A binder for this site on the heat shock protein HspQ, from a Pelagibacteraceae bacterium, faced a mixed chemical problem. It had to cover exposed aromatic and aliphatic side chains while satisfying the backbone of a strand edge and the polar groups nearby. All structures and outcomes here were computed, with each verdict resting on a model's assessment of the interface and none on an experiment.

Target sequence: MNEKQAKFSIGDIVKHKYFNFRGVIYDVDFEFNNSEEWYRSIPKDVRPRKDQPFYHLLAENNEITYEAYVSEQNLITDNSGEPVQHPLIKEVFSKKKGSVYYKRSN

Starting 79-residue minibinder: RRRRRLRRYRNKRIGGFIVREAYVSDDDNLVLVLSEDDSDDAPLLFAYYDEETGELSNVSGFPANAADFLAVFEEELDQ

Folding the sequences together gives this model.
Amino acid sequence: MNEKQAKFSIGDIVKHKYFNFRGVIYDVDFEFNNSEEWYRSIPKDVRPRKDQPFYHLLAENNEITYEAYVSEQNLITDNSGEPVQHPLIKEVFSKKKGSVYYKRSN
Amino acid sequence: RRRRRLRRYRNKRIGGFIVREAYVSDDDNLVLVLSEDDSDDAPLLFAYYDEETGELSNVSGFPANAADFLAVFEEELDQ
């Protein structure tokens, strides 16, 4: 099985396995594509493998919104049906249908 | 290179997170180590923090806990 295939797609709503935050995927890196310094800031025994997808999220928790960068191993599908309230969502996506956001055509 | 912790952020609350530690990266980014509660076994988030806007970015969370992380992290604290 090819471990580099992405489990989630742009427009999917996901939540973190360990934290109470969720977001909409707006970009996918099929392998880690952030700074080596950032990667090494993560403790070794919980450091995600670089050879998996990493997702750019327009994310929220109960209080604020932010941009997140999370490995596939730390995400699960968010089946709540609730919209994500990140202010950039309307800049990136044209509509939501069920639990999936659809990117603007341009 | 040894990271310098910044004591002035410790225990602040930002957006429902508790700042457990803060330090400046080699690229001059302010990095916050965050958790959702103050327990020693709480999982940790790492994020860049923009002091001018108050915004978090590059937010990523891991099952590492505060006690394990802080016990191995040697640093001279900013007074």

Each round applied one or two swaps to the best design so far and was compared with it. Swaps were carried forward only where stated.

Round 1 combined N58L and A64M in binder loops. Asn58 had hydrogen-bonded to target Asn34 and leaned on Trp38, while Ala64 had touched target Pro43 and Val46. The pair scored below the starting design. The binder shifted, with Leu58 moving against target Tyr66 and Ala68 and Met64 retaining only Val46. Either set of lost contacts could have been responsible.

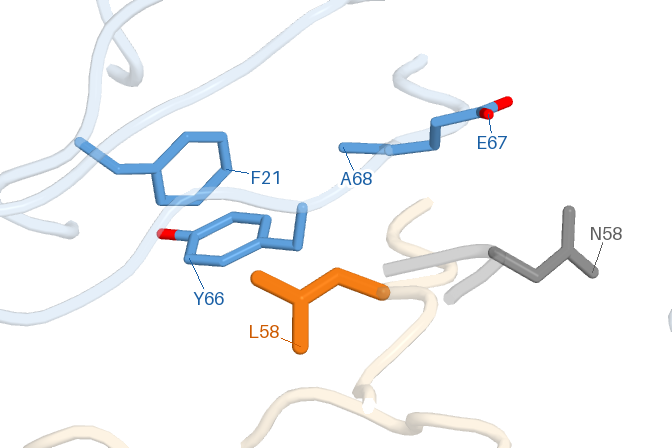
N58L near target Phe21, Tyr66, Glu67 and Ala68, with the old binder overlaid on the new pose (old side chain gray, new orange, target residues blue). Dashes in these pictures mark polar contacts in a single prediction; the text counts only contacts that most of the models share.

Round 2 made F46L at a binder strand position that had rested against target Trp38 and Pro43. The swap was predicted to stabilize the complex greatly and was carried forward. Leu46 met target Trp38 and Ser41, binder Arg3 and Tyr23 gained hydrogen bonds to Ser41, and binder Asp68 reached target Pro43. The smaller hydrophobic side chain probably let its neighbors settle against the target helix.

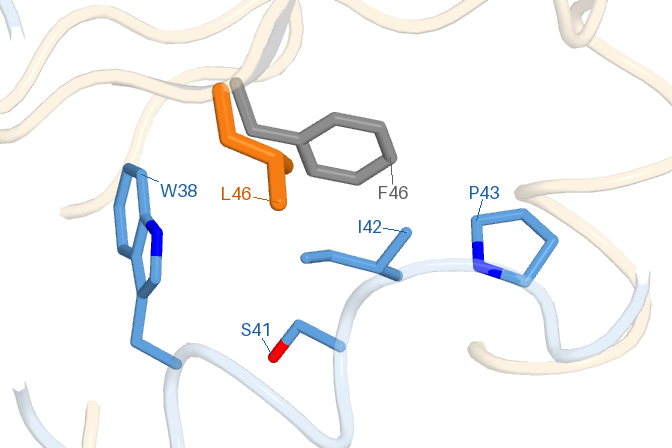
F46L beside target Trp38, Ser41, Ile42 and Pro43.

In round 3, F69I replaced a ring on the binder helix that had covered target Pro43. This was expected to hurt. Ile69 still touched Pro43, but the hydrogen bonds to target Ser41 disappeared, suggesting that a branched side chain seated the binder less well than a flat ring.

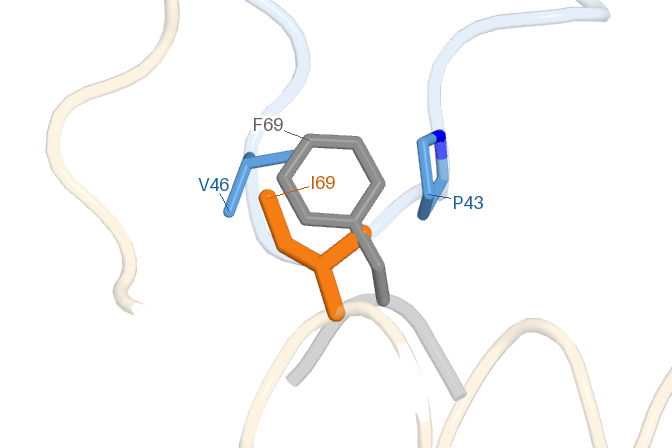
F69I near target Pro43 and Val46, with the old binder overlaid on the new pose.

Round 4 introduced P63V in a binder loop, where proline had contacted target Tyr18 and Val46. The variant scored below the best design so far. Val63 kept only Tyr18, and the backbone hydrogen bond from binder Gly61 to target His16 was lost. Valine may have altered the loop's shape and disturbed the preceding strand.

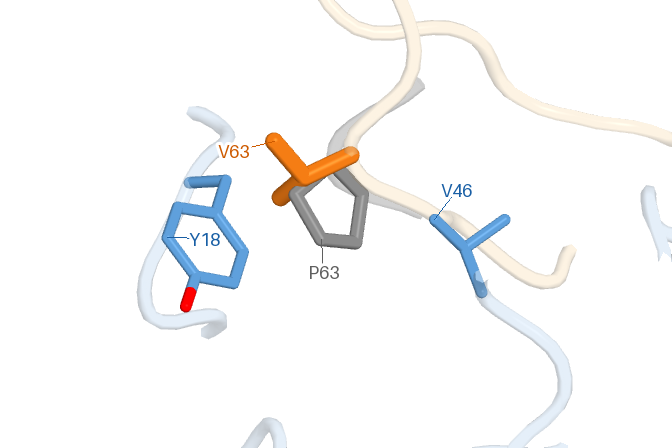
P63V with target Tyr18 and Val46.

Round 5 tested L45E on a binder strand, where leucine had lain against target Phe19 and Phe21. The swap was predicted to be severely damaging. Glu45 reached only Phe19, and placing a carboxylate against this aromatic patch probably cost both hydration and hydrophobic contact.

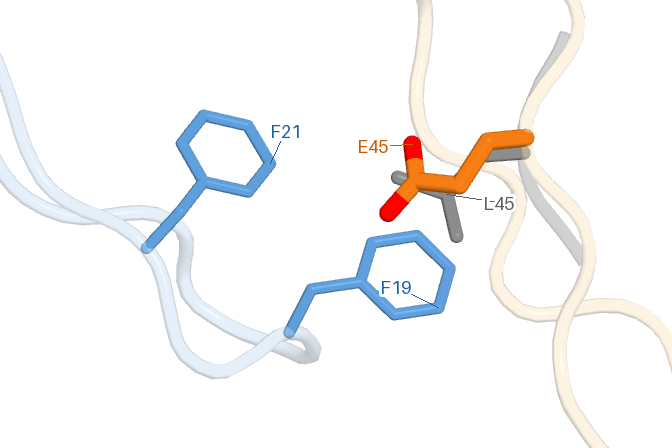
L45E beside target Phe19 and Phe21.

Round 6 paired V31P and A47L, at binder strand positions that had only grazed target Trp38. Together they were expected to hurt badly. No reliable bound arrangement emerged. Proline may have broken strand hydrogen bonding, or leucine may have crowded the fold.

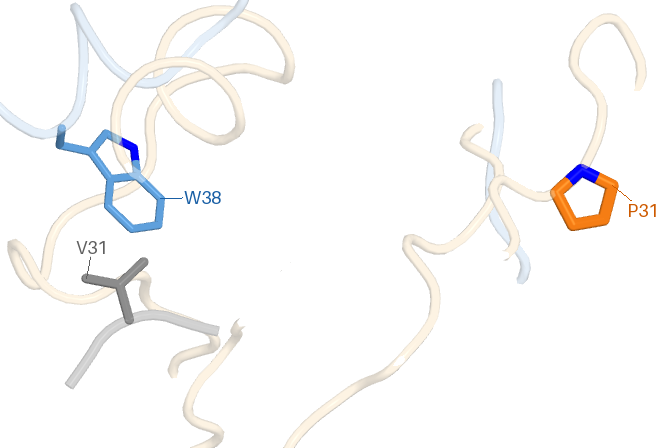
V31P near target Trp38, with the variant overlaid on the earlier design's pose.

In round 7, S60R replaced a binder strand serine that had hydrogen-bonded to the backbone of target Tyr69. It scored far below the best design so far. Arg60 gave up that bond, lay along target Trp38 and Ile42, and bonded to Ser41, which lost its bonds to binder Arg3 and Tyr23. The long side chain apparently disrupted a polar network that serine had suited.

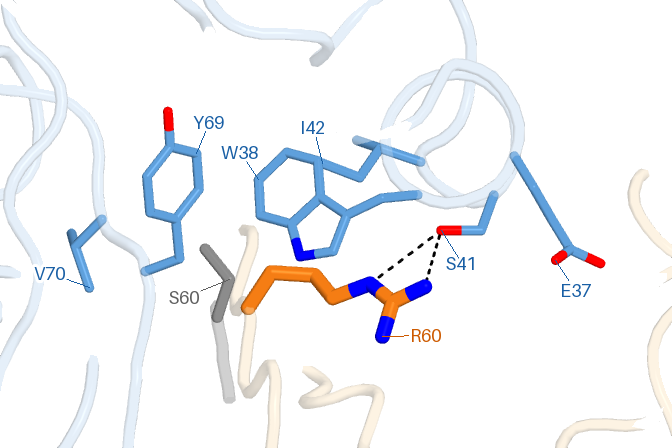
S60R among target Trp38, Ser41, Ile42 and Tyr69.

Round 8 brought together L46K and L56E on binder strands. Leu46 had contacted target Trp38 and Ser41, whereas Leu56 had merely brushed target Ile64, Tyr66 and Glu67. The pair was predicted to destabilize the complex severely. The binder could no longer be placed with confidence. Burying lysine against Trp38 and bringing glutamate near Glu67 were both plausible causes.

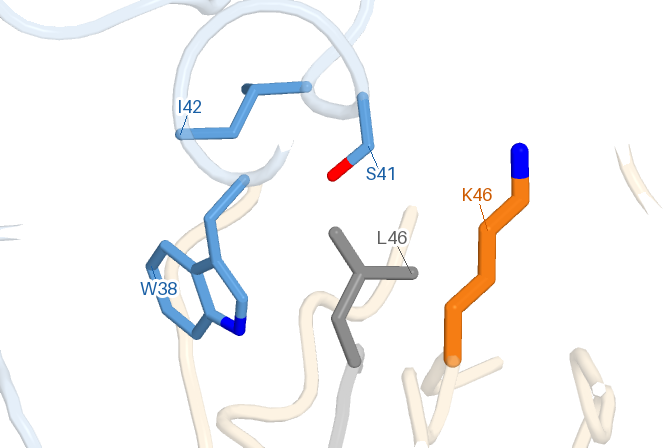
L46K with target Trp38, Ser41 and Ile42.

Round 9 made the strand swaps R13P and L56A. Binder Arg13 had skimmed target Glu63, and Leu56 had sat at the fringe of target Ile64, Tyr66 and Glu67. The combination was expected to hurt. Pro13 made no consistent target contact, and Ala56 lost Ile64. Such faint contacts explained little, so the cost may have arisen within the binder's own sheet.

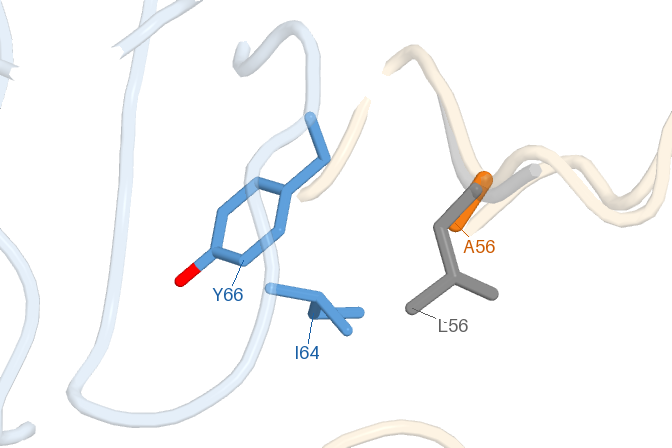
L56A near target Ile64 and Tyr66.

Round 10 applied A47I alone, at the binder strand alanine in marginal contact with target Trp38. The prediction was for severe damage. As in round 6, no dependable pose was found, suggesting that this position had little room for a larger side chain.

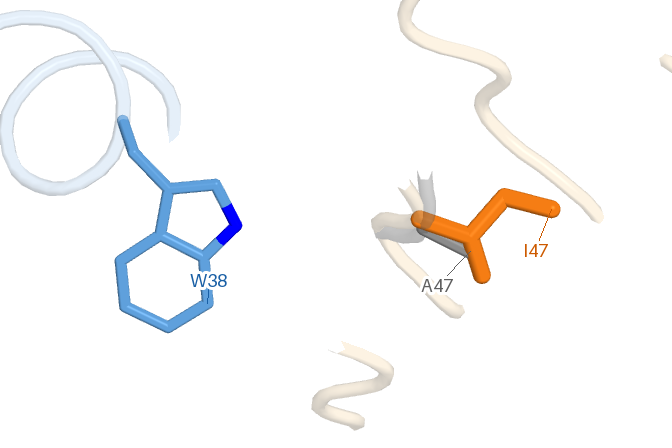
A47I near target Trp38.

Round 11 combined L46V and G61T on binder strands. Leu46 had touched target Trp38 and Ser41, and the Gly61 backbone had bonded to target His16. The result scored far below the best design so far. Val46 exchanged Ser41 for target Ile42, while Thr61 pressed on target His16 and Phe19 and bonded to Asn74 in place of His16. Either rearrangement could have unseated the binder.

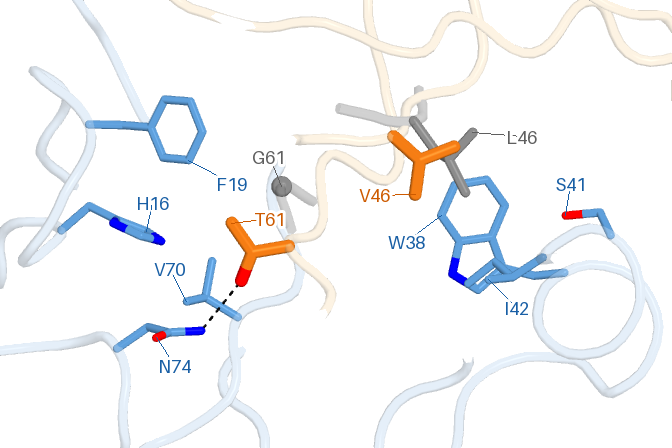
G61T and L46V among target His16, Phe19, Trp38, Ser41, Ile42 and Asn74.

Round 12 joined P63N in the binder loop with V72A in its helix. Pro63 had met target Tyr18 and Val46, and Val72 had met target Ser41 and Pro43. The pair was predicted to be tolerated, scoring about the same, and was not kept. Asn63 retained Tyr18, Ala72 retained Pro43, and binder Glu76 formed a salt bridge with target Arg40 that may have offset the reduced packing.

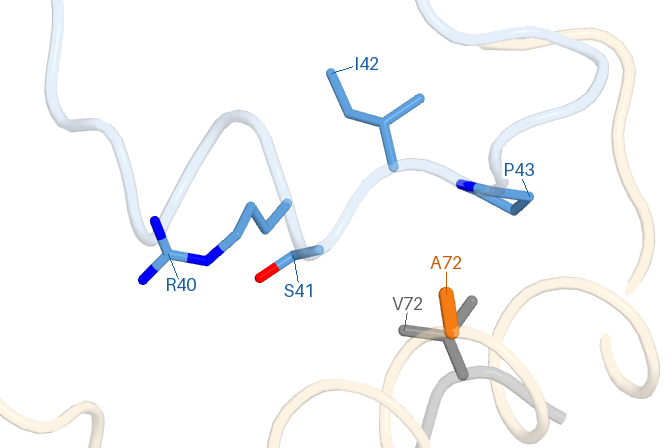
V72A beside target Arg40, Ser41, Ile42 and Pro43.

In round 13, N58Y and S60W replaced binder residues that had hydrogen-bonded to target Asn34 and the Tyr69 backbone, respectively. The swaps were predicted to destabilize the complex strongly. Both rings found packing partners, with Trp60 reaching target Phe32, Pro48 and Phe54 among others, but those hydrogen bonds vanished, as did the one to target His16. Added bulk apparently could not replace well-placed polar contacts.

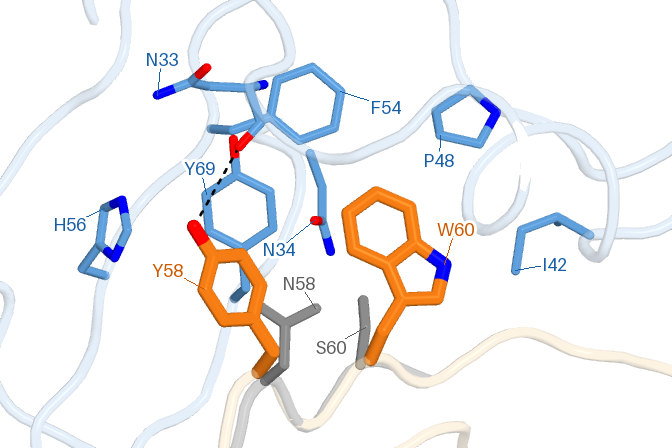
N58Y and S60W among target Asn34, Ile42, Pro48, Phe54 and Tyr69.

Round 14 tested G61D alone, at the binder glycine whose backbone had bonded to target His16. It was expected to hurt greatly. Asp61 leaned on His16 and bonded to target Asn74, but lost the backbone bond, just as threonine had. A side chain here probably obstructed the strand's close approach.

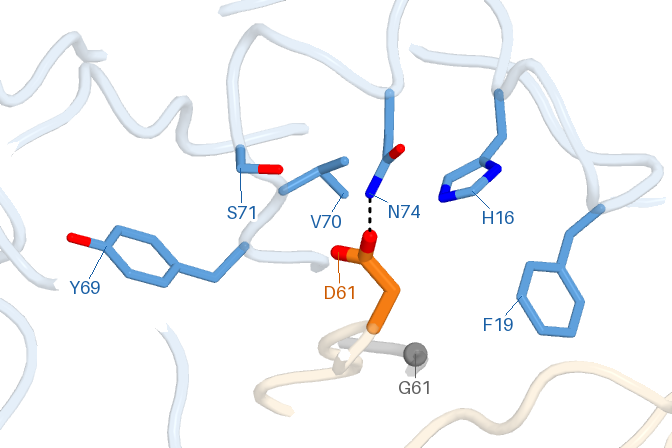
G61D near target His16, Phe19, Tyr69 and Asn74.

Round 15 paired N29R with P63N. Asn29, on a binder strand, had lacked any persistent target contact, while Pro63 had touched target Tyr18 and Val46. The pair scored above the best design so far, and both swaps were carried forward. Arg29 found no stable partner and Asn63 kept only Tyr18, so the contacts did not explain the gain. Neither swap had been tested alone.

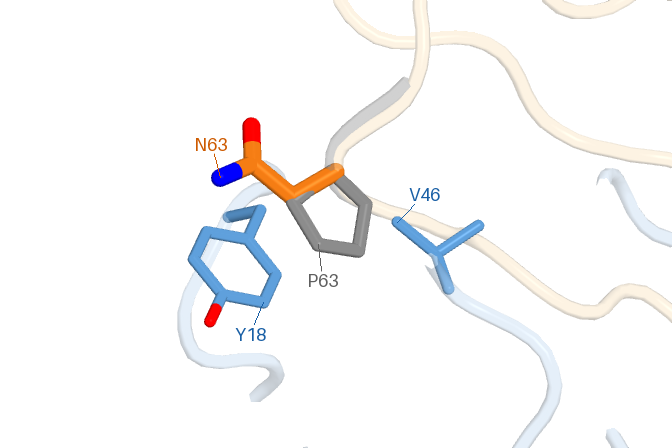
P63N with target Tyr18 and Val46.

Round 16 made F62D, replacing a binder strand ring that had nestled among target Ile42, Val46 and Pro48. The swap was predicted to be damaging. Asp62 kept Pro48 and hydrogen-bonded to target Ser71 and Asn74, which probably failed to repay the lost hydrophobic cover.

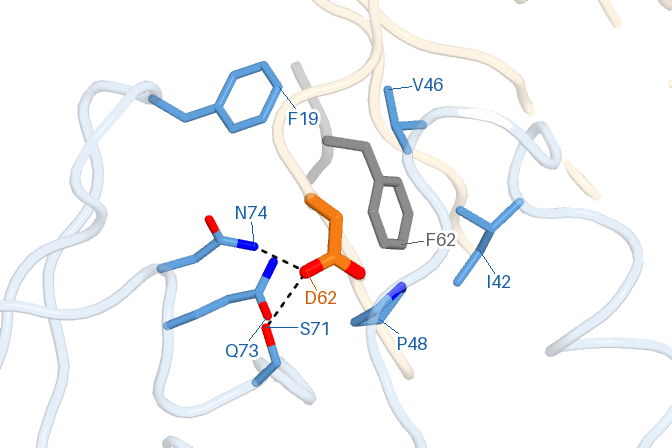
F62D among target Ile42, Val46, Pro48, Ser71 and Asn74.

The best design overall came from round 15 and carried N29R, F46L and P63N. It scored far above the start, and its interface was predicted with confidence.

Final sequence: RRRRRLRRYRNKRIGGFIVREAYVSDDDRLVLVLSEDDSDDAPLLLAYYDEETGELSNVSGFNANAADFLAVFEEELDQ

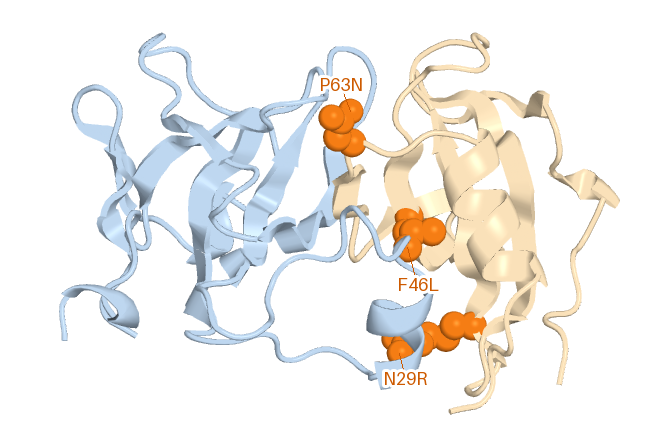
The whole final complex, with the target pale blue, the binder pale orange and the side chains that differ from the start as orange spheres.

Overall, the predictions favored a binder whose Asn58 and Val59 paired backbone to backbone with target Glu67 and Tyr69, followed by small residues: Ser60 to bond to the target Tyr69 backbone and Gly61 to approach target His16. Around this strand they favored hydrophobic side chains of matched size, with binder Leu45 on target Phe19 and Phe21, binder Phe62 on target Ile42, Val46 and Pro48, and binder Phe69 on target Pro43. At binder position 46, leucine was preferred to phenylalanine against target Trp38 and Ser41, while position 63 accepted asparagine in the combinations tried. The predictions disfavored charges on the hydrophobic patches, larger side chains at binder positions 47, 60 and 61, and, less certainly, prolines within the binder's strands.